# Interface mutations in a nanobody designed against CsbD

## Starting design

The starting design was a 117-residue nanobody (VHH) for which modelling found no reliable position on its target, general stress protein CsbD from Emticicia. All structures and outcomes described here were computed, and none was measured in an experiment.

Target sequence (possibly a single domain of the protein): MNREQLKEEWKVQKSKLLKKFSVLTEDDLFFREGHKDEMLERLQLILGKNKEELIMVFDAINQKQAKA

Starting nanobody: QVQLVESGGGLVQAGDSLRLSCAASGRTFILRALGWFRQAPGKERERVASISWRHGPTDYADSVKGRFTISRDNAKRTLYLQMNTLKPEDTAVYYCAASKKRRLLYWGQGTQVTVSS

In silico complex, binder last:
Amino acid sequence: MNREQLKEEWKVQKSKLLKKFSVLTEDDLFFREGHKDEMLERLQLILGKNKEELIMVFDAINQKQAKA
Amino acid sequence: QVQLVESGGGLVQAGDSLRLSCAASGRTFILRALGWFRQAPGKERERVASISWRHGPTDYADSVKGRFTISRDNAKRTLYLQMNTLKPEDTAVYYCAASKKRRLLYWGQGTQVTVSS
């Protein structure tokens, strides 16, 4: 998967995360390349979830996209 | 700007209790969430406990649920982690973290907790 495909997938995931969690803003989901871990730690704090739980949320969103 | 300073770590035996403190200094502001993370040697940093800005829900990692309690004293600008029934698996550097508006996440320098059997 190339960088453009990853950026487009993230763009769709961001939209779904913002719809799913009203507490989140676009700034909460921002990260510079190579700094995704910092964003994930921020989400863990805001959402009260550990990293594994966040991964399961992301996977669930992706599975719904693939089935649609 | 915000500075976070952890204290209260140390060497204890299994079954003991410790209370960690995180003193916040700097400009008064509205925080969105506060919490504790920990990192054991060779492991990724993991969330231990969090408390929302509005004194609503607290949340805990499954491994500490029932043993650890997060709390906040707004007058002292201090976040606490009461750690009871400590286990060797709790050995880690414990970090205080605070989120405020926009993508900023502030970290303390960490305090070592070592639990011997």

Residues are numbered sequentially along each chain, not by an antibody scheme. All mutations were in the nanobody, and each mutant was compared with the parent sequence, meaning the best design up to that point.

## The CDR loops and the target surface

Against the parent sequence, the L34V/S50D mutant was predicted to lose on affinity. Neither the CDR1 mutation nor the CDR2 mutation could be read in terms of contacts, because both parent and mutant lacked a reliable pose. The starting design was retained.

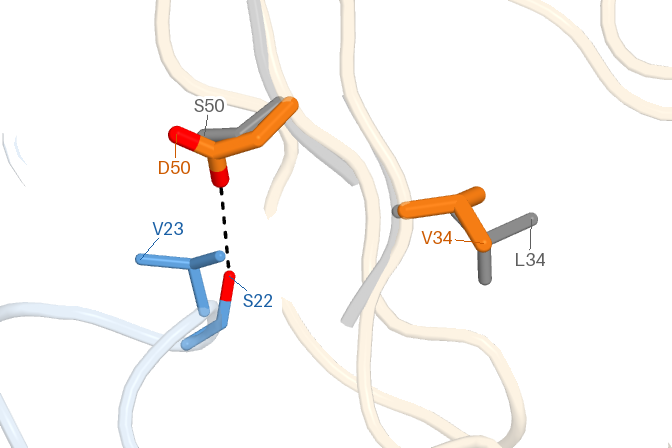
S50D and L34V near target Ser22 and Val23, with the old binder laid onto the new pose (old side chains gray, new ones orange, target residues blue). In every panel, a dashed line is a polar contact in that particular model; the text counts only contacts that most of the models share.

The S99A/K100S mutant was predicted to be a stronger binder than the parent sequence. The nanobody now took a defined position, with Ala99 of CDR3 resting against target Leu45 and Ile46, while Ser100 made no persistent contact. A methyl group plausibly suited these aliphatic residues better than a hydroxyl, although removing the lysine may also have helped. Both mutations were carried forward.

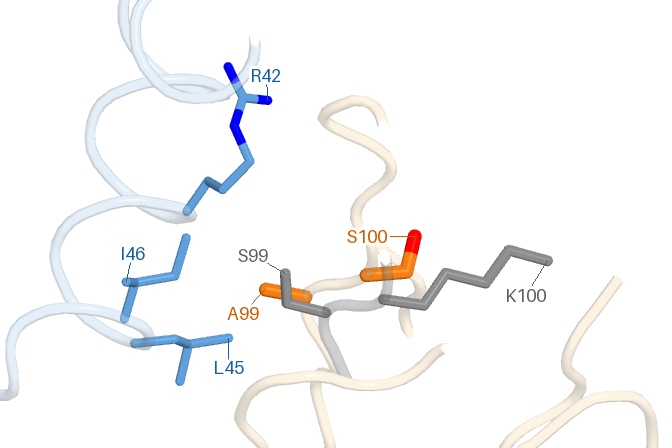
S99A and K100S with target Arg42, Leu45 and Ile46.

S52R with D59G, both in CDR2, was expected to raise affinity for the target. Ser52 had made no lasting contact, whereas Arg52 just reached target Val23 and Ile46. Asp59 had lain against target Gly48, which Gly59 only grazed. Nanobody framework residue Arg47 also moved its hydrogen bond from the backbone of target Lys49 to that of Gly48. These modest changes did not single out a cause, and the pair was kept.

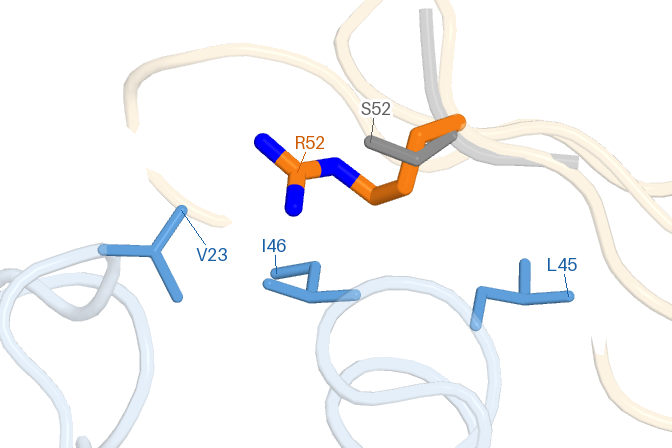
S52R with target Val23, Leu45 and Ile46.

The G59E/R103Q mutant showed a computed loss in affinity. In CDR3, Arg103 had contacted target Asp27, Phe30 and Arg42, forming a salt bridge with Asp27. Gln103 kept the Phe30 contact and a backbone hydrogen bond to Arg42 but, being neutral, lost the bridge. Glu59 settled against target Gly48, while nanobody Arg47 lost its bond to that residue and its contact with Lys49. Either disturbance could have been responsible, and neither mutation was adopted.

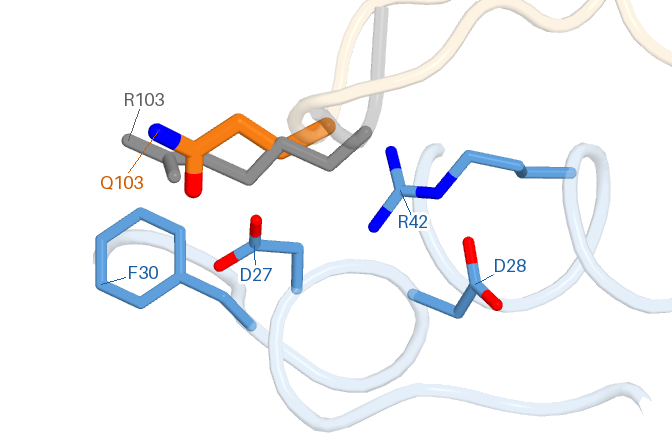
R103Q with target Asp27, Asp28, Phe30 and Arg42.

## Around target Val23, Asp28 and the Glu41–Ile46 helix

Predicted binding strength for R32K/L104Q was higher than for the parent sequence. Like the arginine, Lys32 formed a salt bridge with target Asp28 and a hydrogen bond to the Val23 backbone, but it also lay against Val23 and Ile46. Its slimmer side chain may have fitted this nonpolar surface better while still delivering the charge. Nanobody Ala33 gained contact with target Ile46 and Arg52 with Val23, although Ala99 drew back from Leu45 and Arg103 from Arg42. Position 104 only skimmed target Arg42, before and after. Both mutations entered the parent sequence.

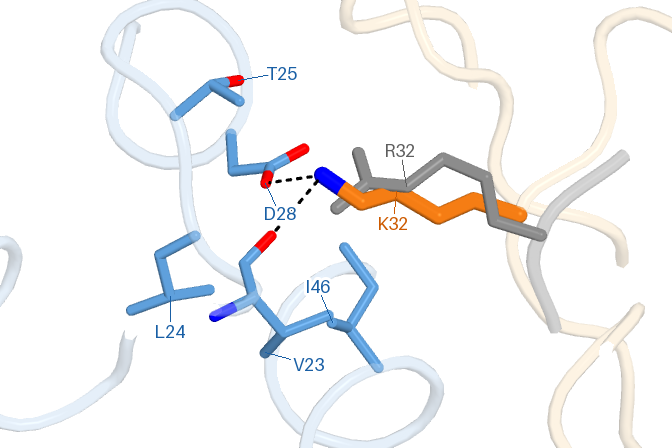
R32K with target Val23, Asp28 and Ile46.

Against that parent, S50N/L105I was predicted to win on affinity. Asn50 kept the serine's contact with target Leu45 and added a hydrogen bond to its backbone, probably because the amide reached farther than the hydroxyl. Ile105 covered target Glu41 as well as Arg42, which the leucine had already contacted. In the nanobody framework, Phe37 shifted from target Glu41 to Gln44, and Arg47 closed on Gly48 and regained its bond to the Lys49 backbone. A salt bridge from nanobody Glu44 to target Lys51 was lost, as was a bond from Arg52 to the target Ile46 backbone. This mutant became the parent sequence.

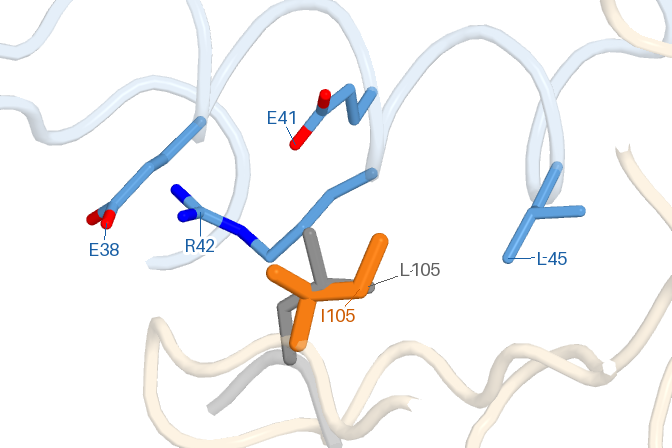
L105I with target Glu41, Arg42 and Leu45.

The K32T/A99M mutant was modelled as a far weaker binder than the parent sequence, and it had no dependable pose. Threonine lacked the length and charge with which Lys32 had reached target Asp28. Methionine added bulk where Ala99 had fitted against target Arg42, Leu45 and Ile46. Either could have unseated the nanobody, and both were discarded.

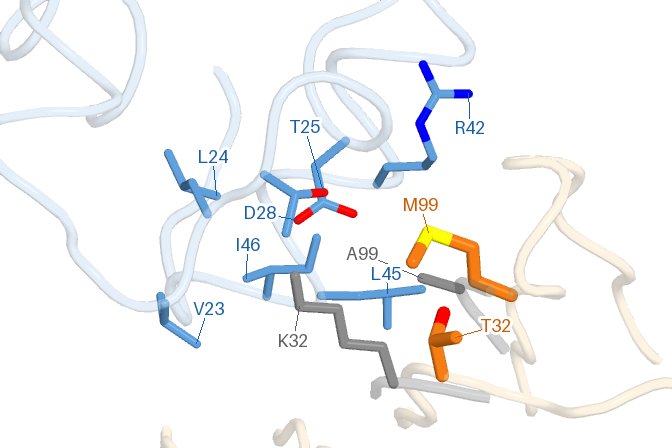
A99M and K32T with target Val23, Asp28, Arg42, Leu45 and Ile46.

N50S with Q104D was expected to lower affinity. The restored serine still contacted target Leu45 but no longer bonded to its backbone, and nanobody Arg47 lost its Gly48 contact and Lys49 bond. Asp104 remained at the fringe of target Arg42 without forming a salt bridge. The bridge from nanobody Glu44 to target Lys51 returned but evidently did not compensate. The result was consistent with a useful role for Asn50, without isolating it, and the parent was retained.

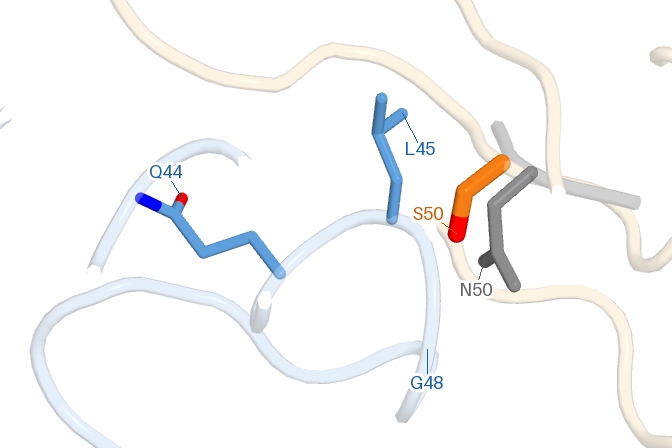
N50S with target Gln44, Leu45 and Gly48.

The N50L/I105R mutant showed a large predicted loss in affinity and could not be placed reliably. A leucine side chain could not make the hydrogen bond that Asn50 had made to target Leu45. Arg105 introduced a long, positive side chain where isoleucine had lain against target Glu41 and Arg42, and it may have been repelled by the latter. Neither mutation was kept.

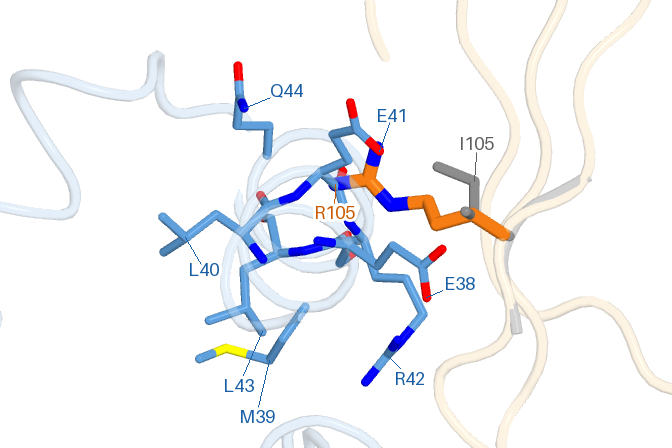
I105R by target Glu41, Arg42 and neighbouring residues, with the mutant laid onto the earlier design's pose.

## The surface facing target Leu45 and Ile46

Computed binding strength for A33I/A97L was far lower than for the parent sequence. Ile33 contacted target Leu45 and Ile46 as the alanine had, and position 97 still only brushed Leu45. Nearby, nanobody Lys32 lost its bond to the target Val23 backbone and its close fit against Asp28, and Arg52 left Val23 while bonding to the Ile46 backbone. The larger side chains thus found no new partners and may have displaced their neighbours. Both alanines were retained.

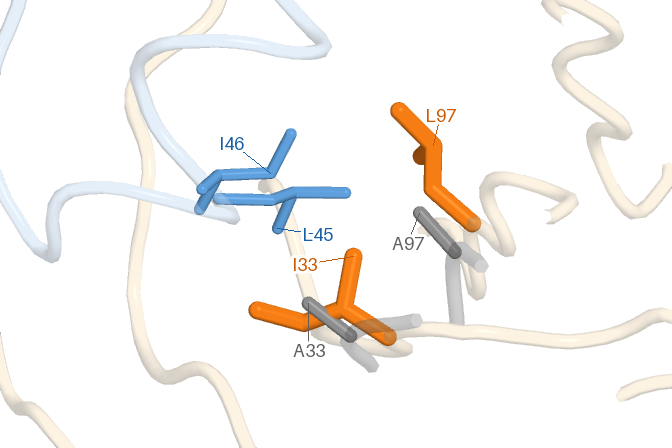
A33I and A97L with target Leu45 and Ile46.

Against the parent sequence, N50K/R52K was predicted to lose heavily on affinity. Lys50 lay against target Leu45 and Gly48 but lacked the asparagine's hydrogen bond. Lys52 made only a marginal contact with target Val23, and nanobody Arg47 lost its hold on target Lys49. Exchanging arginine for lysine preserved the charge at position 52 but not the fit, though its share of the loss was unknown. The mutant was dropped.

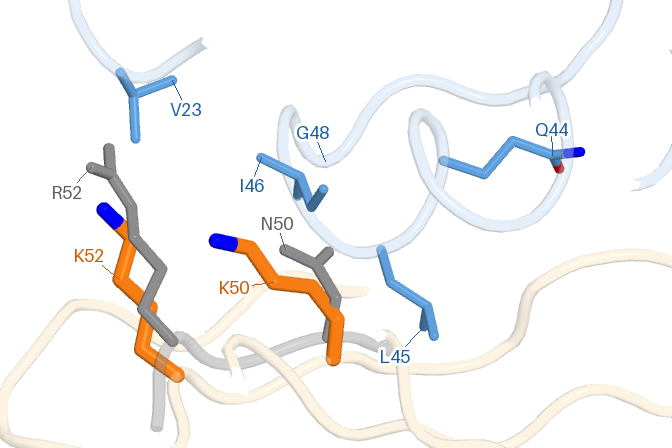
N50K and R52K with target Val23, Leu45, Ile46 and Gly48.

The G35R/Q104D mutant was predicted to be a much weaker binder than the parent sequence, with no settled pose. Gly35 had sat at the edge of target Leu45, where a long, charged side chain probably had neither room nor a partner. Q104D, beside target Arg42, had been compatible with a defined pose earlier, which made Arg35 the likelier cause. The parent was unchanged.

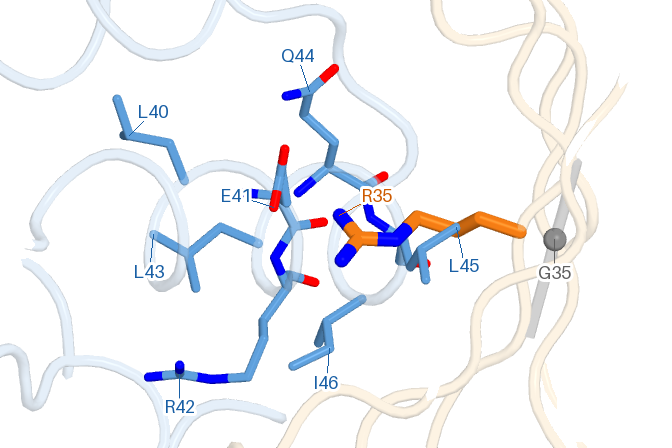
G35R by target Leu40 to Ile46, with the mutant laid onto the earlier design's pose.

## CDR3 and target Asp27, Phe30 and Arg42

R103V with Q104D was expected to reduce affinity. Val103 kept the contacts with target Asp27 and Phe30 and the backbone hydrogen bond to Arg42, but it could not form the salt bridge. Nanobody Arg102 paired with Asp27 instead, which may have softened the loss. Asp104 again made little contact with target Arg42. Neither mutation was carried forward.

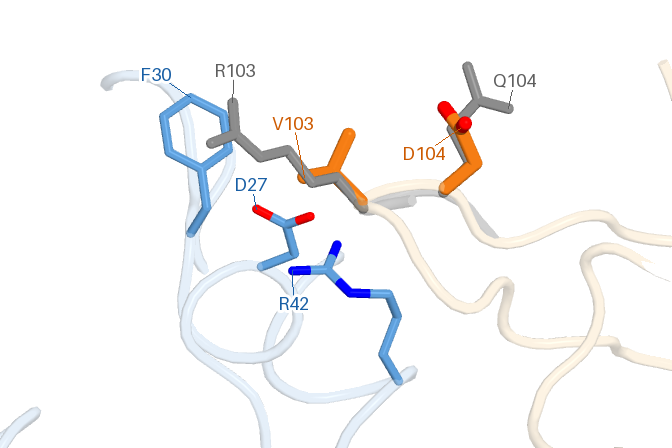
R103V and Q104D with target Asp27, Phe30 and Arg42.

The L34F/R103L mutant showed a large computed loss in affinity. Leu103 likewise preserved the arginine's contacts apart from the salt bridge to target Asp27, and no other residue took over that bridge. Phe34, like the leucine, hardly reached target Leu45. The contacts did not fully explain the size of the loss; position 34 usually faces the nanobody core, which the aromatic ring may have strained. The pair was rejected.

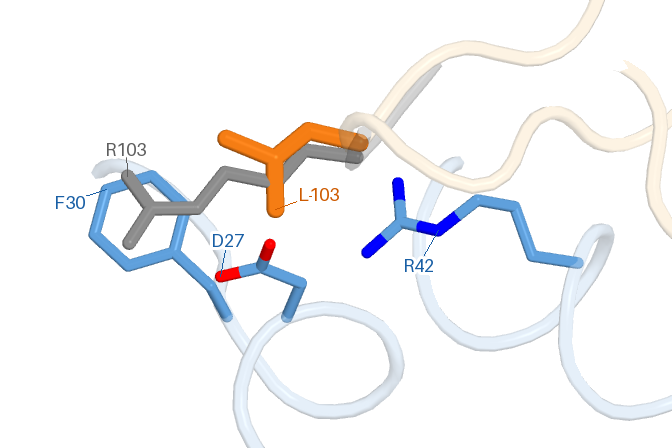
R103L with target Asp27, Phe30 and Arg42.

## Residues bordering the target helix

Predicted binding strength for N50T/A97W was far below that of the parent sequence, and the mutant had no credible pose. Threonine was shorter than the asparagine that had bonded to target Leu45, and tryptophan was much larger than the alanine at that residue's margin. Crowding and loss of the bond were both plausible, and neither mutation was adopted.

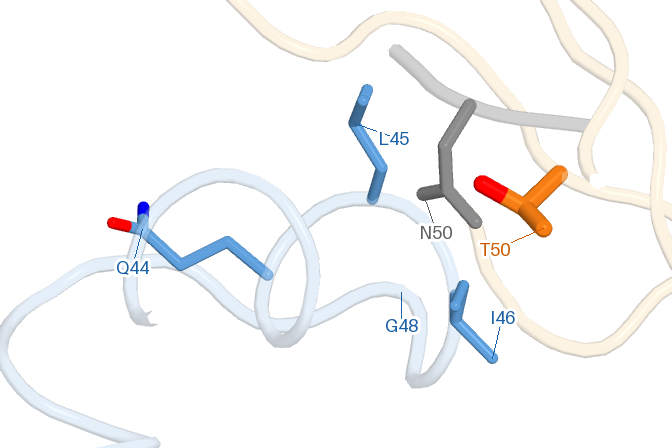
N50T with target Gln44, Leu45, Ile46 and Gly48.

Against the parent sequence, A98P/I105L was predicted to lose substantially on affinity, and again no reliable pose emerged. Ala98 had only grazed target Leu45, while Ile105 had covered target Glu41 and Arg42. Because earlier designs had docked with Leu105, suspicion fell on the proline, which removes a backbone NH and could have distorted the base of CDR3. The parent was kept.

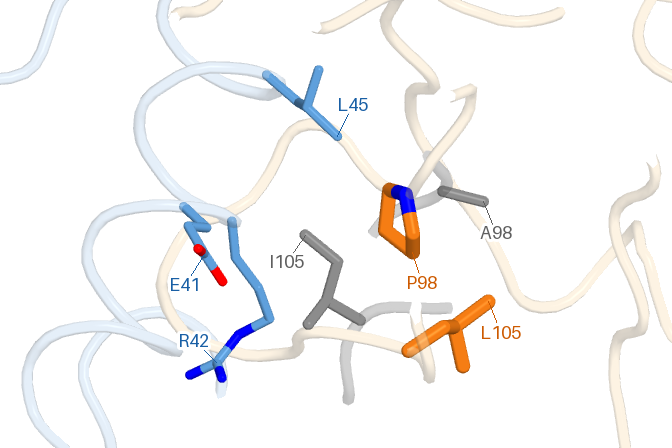
I105L and A98P by target Glu41, Arg42 and Leu45, with the mutant laid onto the earlier design's pose.

The G35A/R52P mutant was modelled as a far weaker binder than the parent sequence. Ala35 made fuller contact with target Leu45 than the glycine had, but nanobody Ala33 lost both Leu45 and Ile46, and Lys32 loosened against target Asp28. Pro52 gave up the arginine's contact with target Val23. Even a methyl group may have wedged CDR1 away, although the proline could equally have reshaped CDR2. Both were discarded.

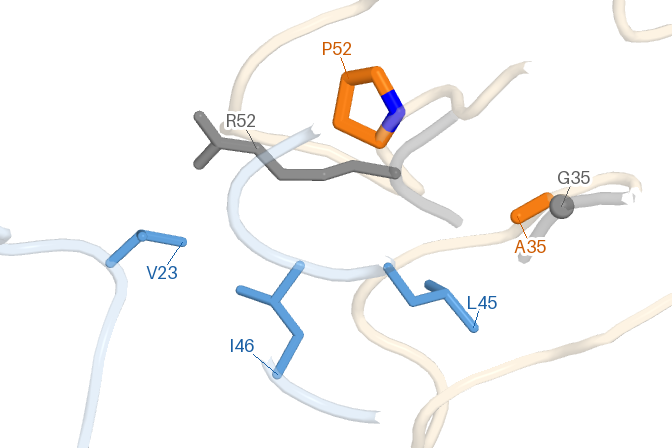
G35A and R52P with target Val23, Leu45 and Ile46.

L34M with G35M was expected to lower affinity sharply. Met34 lost the leucine's faint contact with target Leu45, while Met35 extended to Leu45 and Gly48. Nanobody Ala33 again separated from Leu45, Phe37 and Arg47 left target Gln44, and Arg103 came close to the like charge of target Arg42. A new salt bridge from nanobody Arg47 to target Glu53 did not offset this. Filling the space at position 35 appeared to displace other contacts, and the parent was retained.

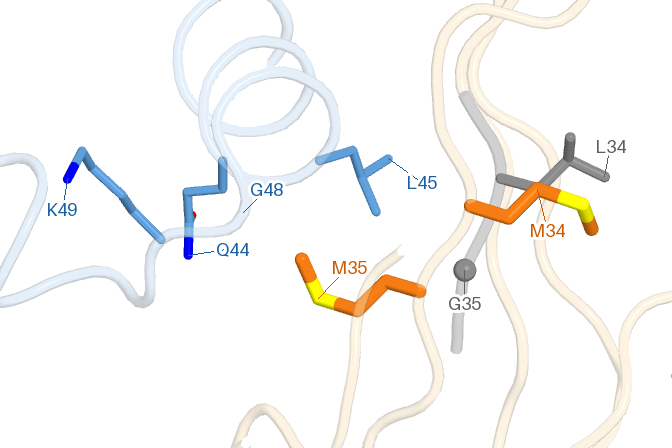
G35M and L34M with target Gln44, Leu45, Gly48 and Lys49.

The L34T/R103T mutant showed a predicted loss in affinity. Thr34 stayed at the periphery of target Leu45. Thr103 kept the contacts with target Asp27 and Phe30 and the backbone bond to Arg42, but it lacked the salt bridge, as had every replacement for Arg103. The bridge from nanobody Glu44 to target Lys51 reappeared without rescuing the mutant, which was not kept.

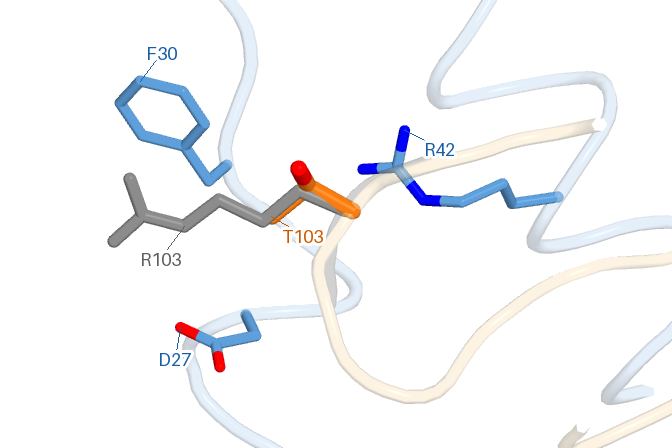
R103T with target Asp27, Phe30 and Arg42.

## The final complex

The best design overall was the S50N/L105I mutant, which carried R32K, S50N, S52R, D59G, S99A, K100S, L104Q and L105I relative to the start. It had a confidently modelled interface and was predicted to bind far better than the starting design.

Final nanobody: QVQLVESGGGLVQAGDSLRLSCAASGRTFILKALGWFRQAPGKERERVANIRWRHGPTGYADSVKGRFTISRDNAKRTLYLQMNTLKPEDTAVYYCAAASKRRQIYWGQGTQVTVSS

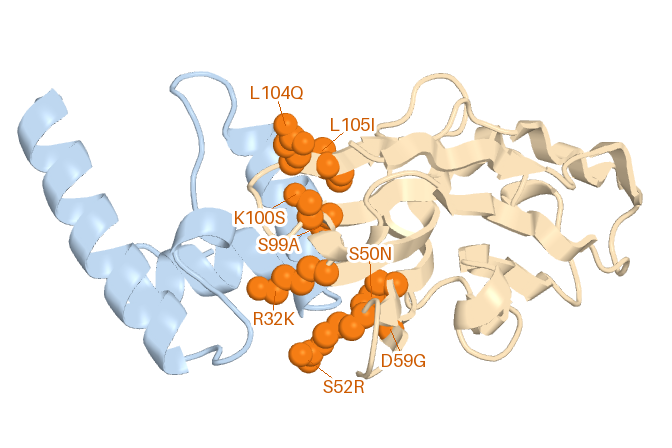
The whole final complex, with the target in pale blue, the nanobody in pale orange and side chains that differ from the start as orange spheres.

## What the target wants from a binder

Because mutations were always made in pairs, preferences at single positions were inferences. The predictions favored small side chains opposite the helical target residues Leu45 and Ile46: alanine at nanobody positions 33 and 99, with Gly35 and Ala97 at the margin. They also favored long, positive side chains facing the target's aspartates. Lys32 paired with Asp28 while bonding to the Val23 backbone, and Arg103 paired with Asp27 while lying against Phe30.

Hydrogen bonds to the target backbone came also from the amide of Asn50, to Leu45, and from framework Arg47, to the Gly48–Lys49 loop. Arg52 supplied reach to target Val23, and nonpolar Phe37, Ile105 and Trp107 covered the target helix from Glu41 to Leu45.

The predictions disfavored mutants with added bulk at nanobody positions 33, 35, 97 or 99, proline at 52 or 98, a neutral residue at 32 or 103, or any tested replacement of Asn50 or Leu34. Aspartate at 104 and arginine at 105 likewise appeared only in mutants predicted to be weaker. New contacts, including peripheral salt bridges, did not make up for disturbing the close fit around target Leu45 and Ile46 or the charge pairs beside it.